# Side-chain swaps in a nanobody against a YcbK family protein

The target was a bacterial YcbK family protein, possibly a single domain of it: MTNQTNWRWPDFSRVEMSCRHCEQAYHWPAFMDALQAARDQIGRPFHILSAHRCSLHNARVGGASRSQHLRLAVDIALRDHDPGALYMSLSEAGFTGFGFYTTFIHADMGPVRQWFGTRKARTLWQQD

The starting binder was a nanobody: QVQLQESGGGLVQAGGSLRLSCAASGYTSNIYTMGWYRQAPGKEREFVAAILTEDFTLYADSVKGRFTISRDNAKNTVYLQMNSLKPEDTAVYYCAARRAGRYPKTYWGQGTQVTVSS

Co-folded model of the target and the binder:
């Protein structure tokens, strides 16, 4: 039995999840199942700003050498979302790594960890 | 097998304060996030505050500057200090805890009513 061409995530396209530079996808059904579940819970479209990055693209955009985007991660725009609801839906769906930015949230399935992208992001997400 | 018990809800006048508590019991060793959500009648449940690893705290915009989340790890308890309460804060407040593991799971408390009279 083959899994060729099995795209089963109706609210996402292969293109938006692929590298902006080389158009390659990273095949990870469990990640996509979780992403779709978070989207279903929210009930609003996710605006994917970045997903898979090939090594060249990751370097060009200043990504870390061990960035989860080299496999699969998502940067989801905060526009049109309650930031707390977006964080919680992703957390309940099984994402474990979070980056909190002023205009987007980063989510991945790497180690349990979180960070603020800038001091301004820290101020916007915390009471500092 | 995590159980969450909220307490501290009640009726308070606008401008007043309440302190909510949520005690976790059972198999708590892998809990890495605890937080508070609320749901007003006819509205969707919304995020209020969370405390993550290394005491990272997150707050909804609507409560920043008025609410403070904290925890006592010795008691497996999180607190929500709610100051300068407004009628718009009236809701059932739910505690939530997230456990690490192969299949991450969120545990919910049964909720505690907070009513802010004008």
């Amino acid at each position: 039995m083959t899994n060729q061409t099995n795209w089963r995530w109706p609210d996402f396209s292969r293109v938006e999840m692929s590298c902006r530079h080389c158009e390659q996808a990273y095949h990870w059904p469990a990640f996509m199942d979780a992403l779709q579940a978070a989207r279903d819970q929210i009930g609003r479209p996710f605006h994917i700003l970045s997903a898979h990055r090939c090594s060249l693209h990751n370097a060009r955009v200043g990504g870390a050498s061990r960035s989860q985007h080299l496999r699969l991660a998502v940067d989801i725009a905060l526009r049109d979302h309650d930031p707390g609801a977006l964080y919680m839906s992703l957390s309940e769906a099984g994402f474990t790594g979070f980056g909190f930015y002023t205009t987007f949230i980063h989510a991945d399935m790497g180690p349990v960890r979180q960070w603020f992208g800038t001091r301004k992001a820290r101020t916007l997400w915390q009471q500092d | 097998q995590v159980q969450l018990q909220e307490s501290g809800g009640g009726l308070v006048q606008a401008g007043g304060s309440l302190r909510l508590s949520c005690a976790a019991s059972g198999y708590t060793s892998n809990i890495y996030t605890m937080g508070w959500y609320r749901q007003a009648p006819g509205k969707e449940r919304e995020f209020v505050a969370a405390i993550l690893t290394e005491d990272f705290t997150l707050y909804a915009d609507s409560v920043k500057g008025r609410f403070t989340i904290s925890r006592d790890n010795a008691k497996n308890t999180v607190y929500l200090q709610m100051n300068s309460l407004k009628p718009e804060d009236t809701a059932v407040y739910y505690c939530a805890a997230r456990r690490a593991g192969r299949y991450p799971k969120t545990y919910w408390g049964q909720g505690t009513q907070v009513t802010v009279s004008s």

The target site combined helix residues (Tyr87, Met88, Ser91, Trp125), strand residues (Phe100, Gln114, Phe116) and nearby loops. Numbering runs sequentially along each chain, without an antibody scheme. No experiments stand behind these structures or binding outcomes; all are computed predictions.

## 1. Y32R and F56G

Binder Tyr32, in CDR1, rested against target Val112, while Phe56, in CDR2, met target Gln114 and Phe116. Introduced together, Y32R and F56G severely compromised predicted affinity. No reliable pose emerged, perhaps because a charge and a glycine could not replace two aromatic surfaces. The start remained the working design.

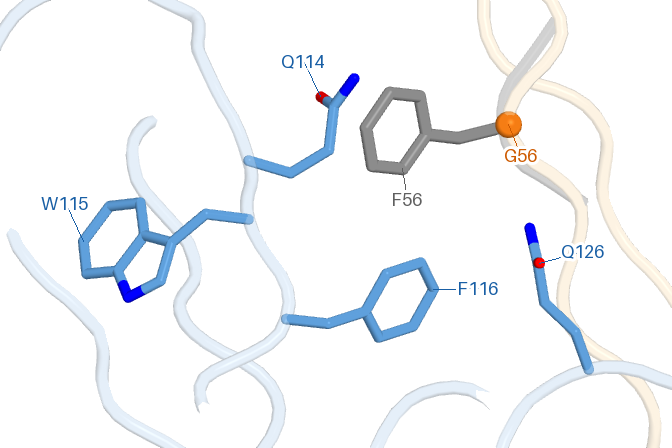
F56G overlaid on the earlier pose near target Gln114 and Phe116, with the old side chain gray, the new residue orange and the target blue. In every panel, a dashed line is a polar contact in that particular model; some don't hold up in repeat predictions, and the text doesn't count them.

## 2. T53D, L58S, Y59F and T106E

Binder Thr53 hydrogen-bonded to target Gln114, and Leu58 lay against target Tyr87, Phe100 and Trp125. Binder Tyr59 met target Gln127, and Thr106 grazed target Glu92. This mutant was a far weaker predicted hit than the working design. Its placement was uncertain; putting polar serine against three aromatic rings was one plausible cost.

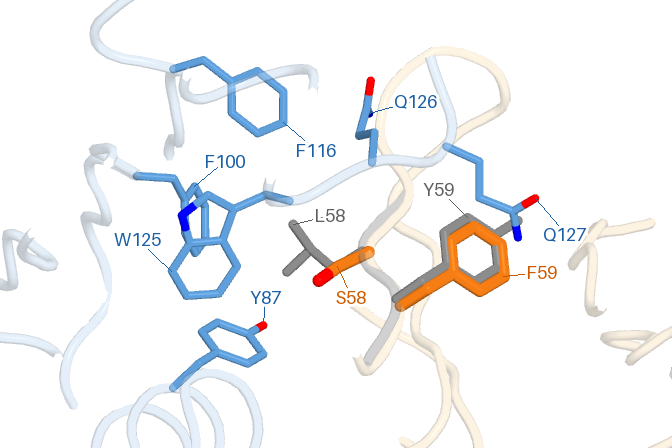
L58S and Y59F overlaid on the earlier pose near target Tyr87, Trp125 and Gln127.

## 3. T33V, F56I, A100N and P104V

Binder Thr33 brushed target Tyr87, and Phe56 contacted target Gln114 and Phe116. In CDR3, Ala100 had no steady partner and Pro104 grazed target Gly94. The mutant outperformed the working design in predicted binding and replaced it.

Binder Asn100 now reached target Val112, while Val33 and Ile56 kept their predecessors' partners and Val104 brushed target Thr96. Framework Asp61 gained packing and a backbone hydrogen bond with target Asp82. The broader interface may have helped, though no single swap could be credited.

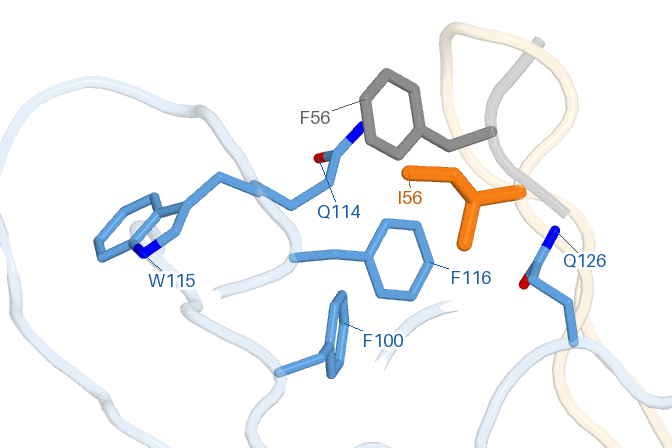
F56I beside target Phe100, Gln114 and Phe116.

## 4. Y32L and I56L

Leucine replaced both binder Tyr32, on target Val112, and Ile56, on target Gln114 and Phe116. The pair amounted to a large downgrade in predicted binding. The mutant could not be placed reliably, suggesting that shape mattered beyond hydrophobicity at one or both positions.

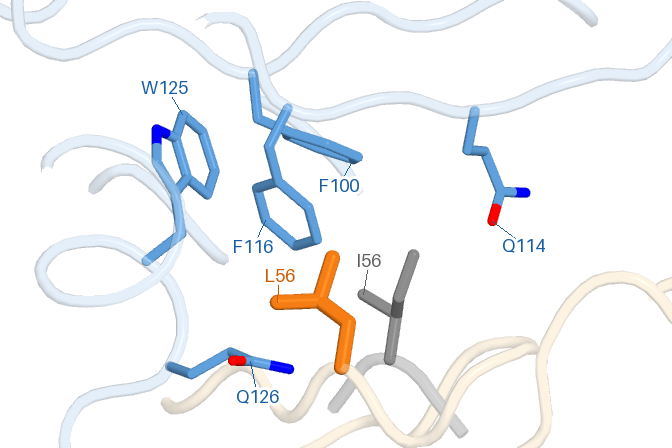
I56L beside target Phe100, Gln114 and Phe116.

## 5. E54N and R98L

Binder Glu54, in CDR2, lacked a steady contact. Arg98, in CDR3, hydrogen-bonded to target Ser91 and leaned on both Ser91 and Glu92. The predicted binding outlook was positive, and both swaps entered the working design.

Binder Leu98 kept the packing without the hydrogen bond, and Asn54 grazed target Gln114. Binder Val33 and Val104 settled against target Met88 and Gly94, respectively, while Ile56 left target Gln114. Arginine's charge thus seemed dispensable, and compact leucine may have fitted the helix better.

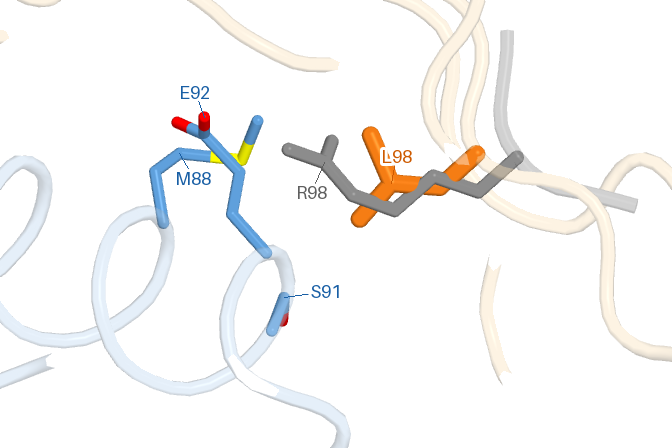
R98L beside target Met88, Ser91 and Glu92.

## 6. N54S and L58W

Binder Asn54 lightly touched target Gln114, and Leu58 sat against target Tyr87 and Trp125. With N54S and L58W, predicted binding weakened sharply. No dependable pose remained; tryptophan's double ring may have crowded the target's aromatic patch.

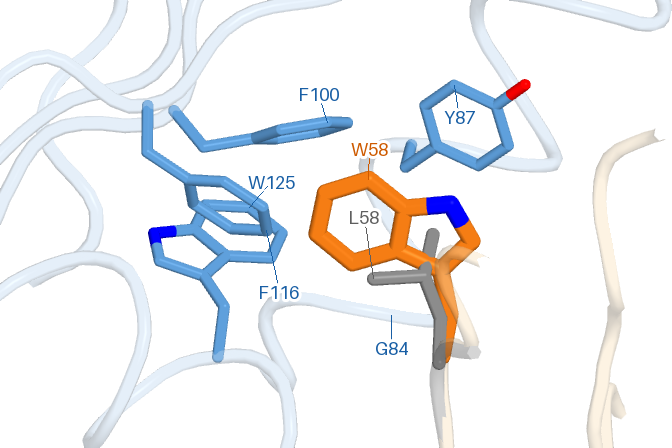
L58W overlaid on the earlier pose near target Tyr87, Phe100 and Trp125.

## 7. Y32N, L52Y, L58V and Y59W

Binder Tyr32 met target Val112, Leu52 spanned target Tyr87 and Gln114, Leu58 met target Tyr87 and Trp125, and Tyr59 skimmed target Asp82 and Gly84. Together, the swaps gave a greatly reduced computed affinity. The pose was unresolved, possibly because shrinking two side chains while enlarging two others spoiled the fit.

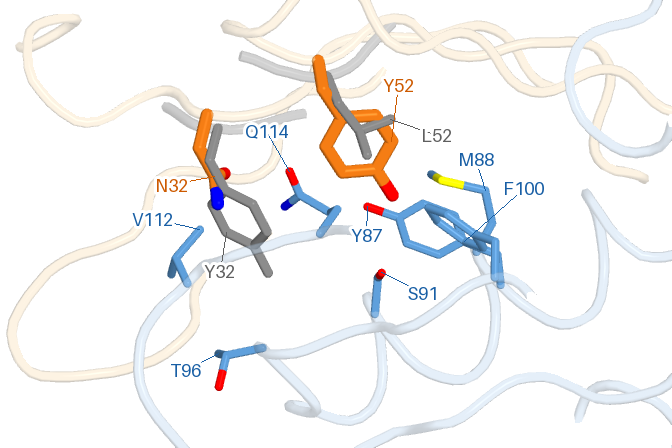
L52Y and Y32N overlaid on the earlier pose near target Tyr87, Val112 and Gln114.

## 8. N54M and L58Y

Methionine replaced binder Asn54, near target Gln114, and tyrosine replaced Leu58, against target Tyr87 and Trp125. The result was a much weaker predicted hit than the working design. It lacked a trustworthy pose, again hinting that a ring was too bulky at binder position 58, although Asn54 had changed both times.

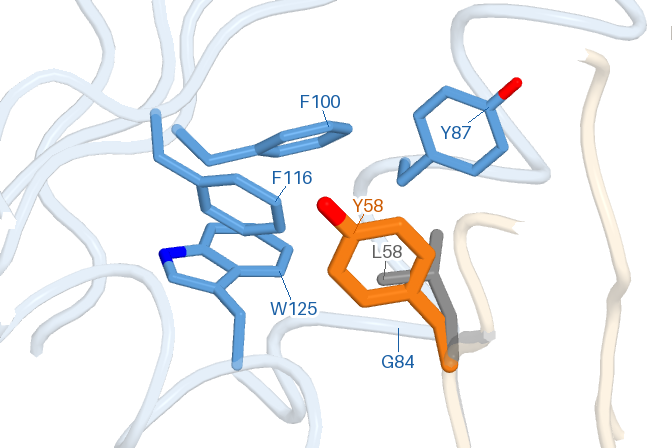
L58Y overlaid on the earlier pose near target Tyr87, Phe100 and Trp125.

## 9. N54S, I56P, T57G and V104P

In CDR2, Asn54 grazed target Gln114, Ile56 lay on target Phe100 and Phe116, and Thr57 brushed target Trp125 and Gln126. Binder Val104 met target Gly94. This mutant fell far short of the working design in modelled binding. No clear pose emerged. Restrictive proline beside flexible glycine may have distorted CDR2, whereas Pro104 had been accommodated in the starting binder.

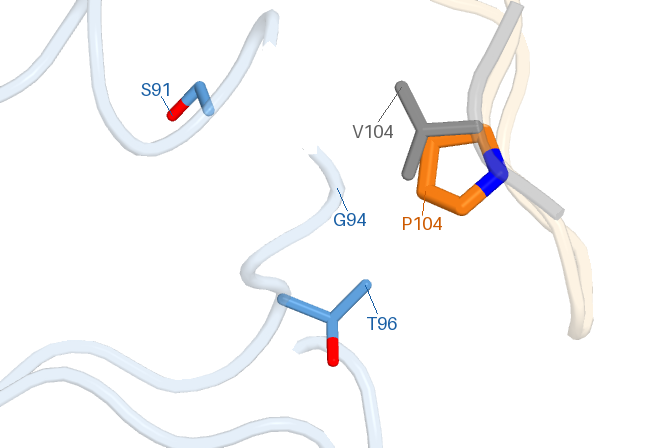
V104P overlaid on the earlier pose near target Ser91, Gly94 and Thr96.

## 10. L98Y and N100M

In CDR3, Leu98 rested on target Ser91 and Glu92, and Asn100 on target Val112. These swaps were a steep downgrade to expected binding. Placement became unreliable, perhaps because the larger side chains no longer fitted between loop and target.

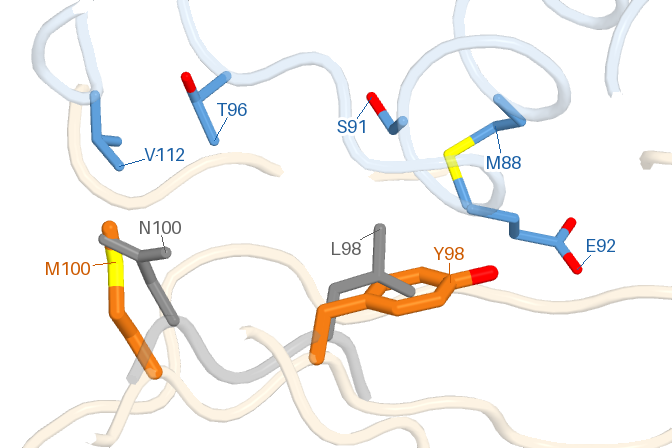
L98Y and N100M overlaid on the earlier pose near target Ser91, Glu92 and Val112.

## 11. Y32F and V104L

Y32F removed the hydroxyl from binder Tyr32, on target Val112, and V104L lengthened the side chain on target Gly94. The computed binding outlook was strongly negative. Both new residues kept those partners, although binder Asp61 lost its packing against target Asp82. The contacts did not readily explain so large a drop.

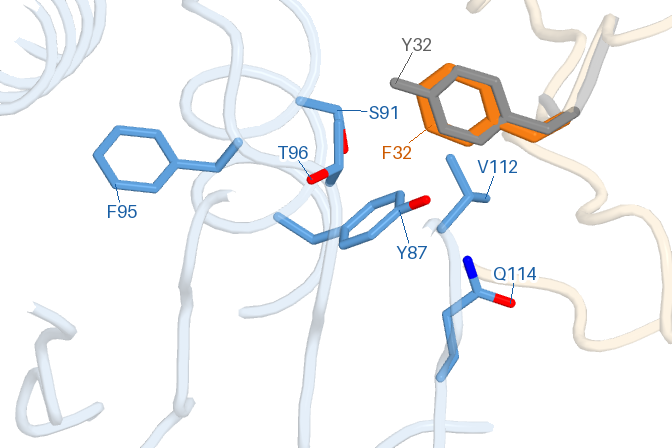
Y32F beside target Tyr87, Thr96 and Val112.

## 12. A50N and L98M

Binder Ala50, in CDR2, sat against target Met88, and Leu98 against target Ser91 and Glu92. With A50N and L98M, modelled binding weakened greatly. There was no convincing pose; a larger, polar asparagine may have suited the target's methionine poorly.

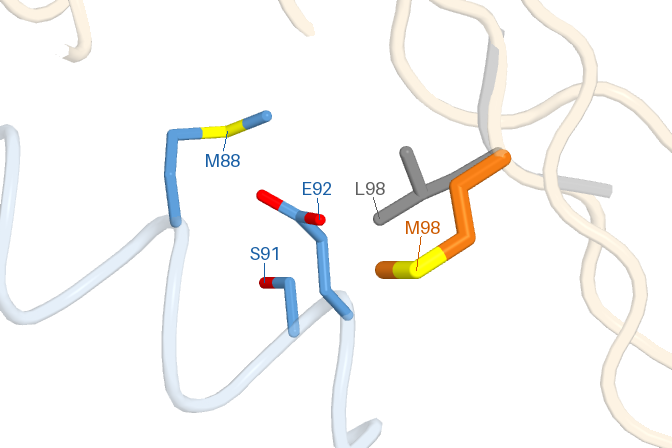
L98M overlaid on the earlier pose near target Met88, Ser91 and Glu92.

## 13. A50I and Y59S

Binder Ala50 contacted target Met88, while Tyr59 skimmed target Asp82 and Gly84. Introducing both swaps left predicted affinity badly compromised. The pose was again uncertain. Isoleucine is nonpolar, so limited room at binder position 50 was a possible cause, as was losing the Tyr59 ring.

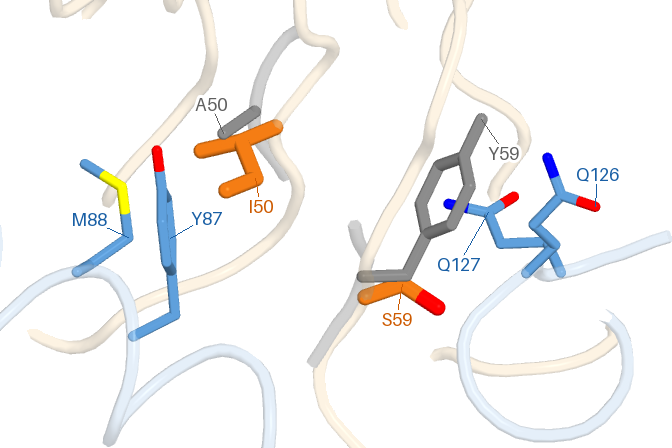
A50I and Y59S beside target Tyr87, Met88 and Gln127.

## 14. L58I and G101I

Binder Leu58 lay against target Tyr87 and Trp125, while Gly101, in CDR3, had no steady partner. This mutant was a stronger predicted hit and became the working design.

Binder Ile58 kept both contacts and added target Gly84 and Phe100. Binder Asn54 gained a hydrogen bond to target Gln114, and Leu98 reached target Met88. Different branching at the same size probably suited the aromatic patch. Ile101 made no steady contact but could have helped by restraining CDR3.

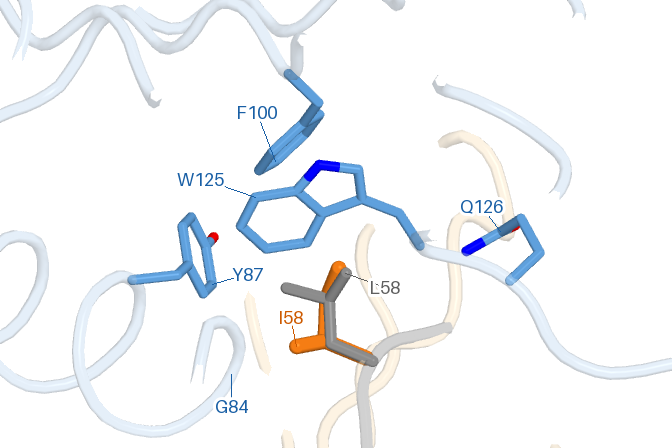
L58I beside target Gly84, Tyr87, Phe100 and Trp125.

## 15. A50W and V104N

Binder Ala50 now only grazed target Met88, and Val104 rested on target Gly94. The mutant heavily underperformed the working design in predicted binding. It had no reliable placement, consistent with crowding at binder position 50 or lost nonpolar packing at 104.

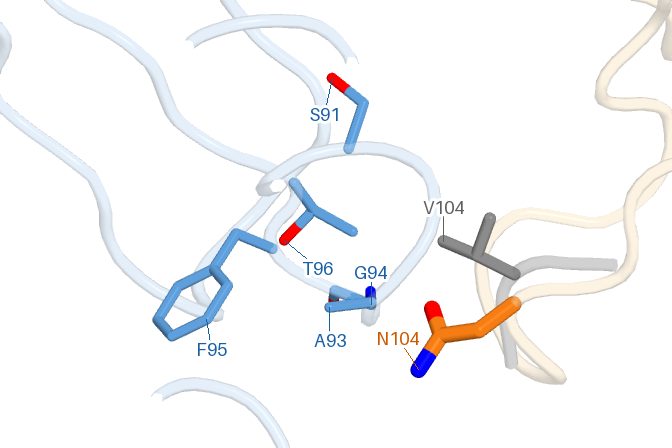
V104N overlaid on the earlier pose near target Ser91, Gly94 and Thr96.

## The final design and what the target favored

The best design came from mutant 14 and carried T33V, E54N, F56I, L58I, R98L, A100N, G101I and P104V. It had a confidently modelled interface and far better predicted binding than the start.

Final sequence: QVQLQESGGGLVQAGGSLRLSCAASGYTSNIYVMGWYRQAPGKEREFVAAILTNDITIYADSVKGRFTISRDNAKNTVYLQMNSLKPEDTAVYYCAALRNIRYVKTYWGQGTQVTVSS

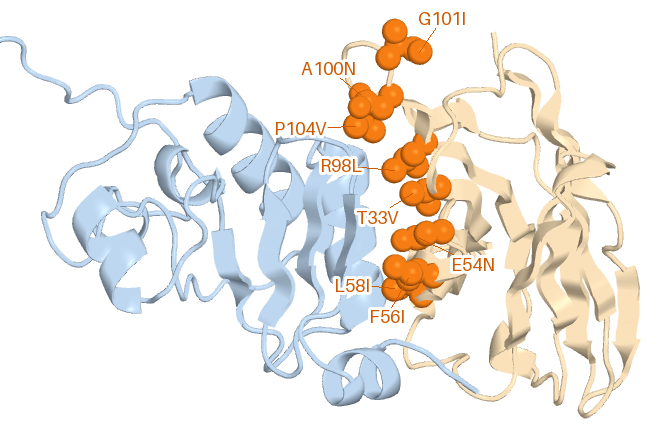
The final complex, with the target pale blue, the binder pale orange and side chains differing from the start as orange spheres.

The predictions favored medium-sized aliphatic side chains against the target's aromatics: binder Leu52, Ile56 and Ile58 together covered target Tyr87, Phe100, Phe116 and Trp125. Binder Val33, Tyr37, Phe47 and Leu98 gave target Met88 hydrophobic surroundings. Binder Tyr32 and Asn100 met target Val112, and Val104 met target Gly94.

Hydrogen bonds joined binder Asn54 to target Gln114 and binder Tyr37 to target Glu92. The binder's backbone added others to target Asp82, Gln126 and Gln127, although binder Asp61 brought a like charge close to Asp82.

Because swaps always came in groups, individual lessons remained inferences. The predictions favored keeping binder Tyr32, a small Ala50 and leucine at 98. They disfavored mutants with glycine, proline or even leucine at 56, and those with either an aromatic ring or a smaller side chain at 58.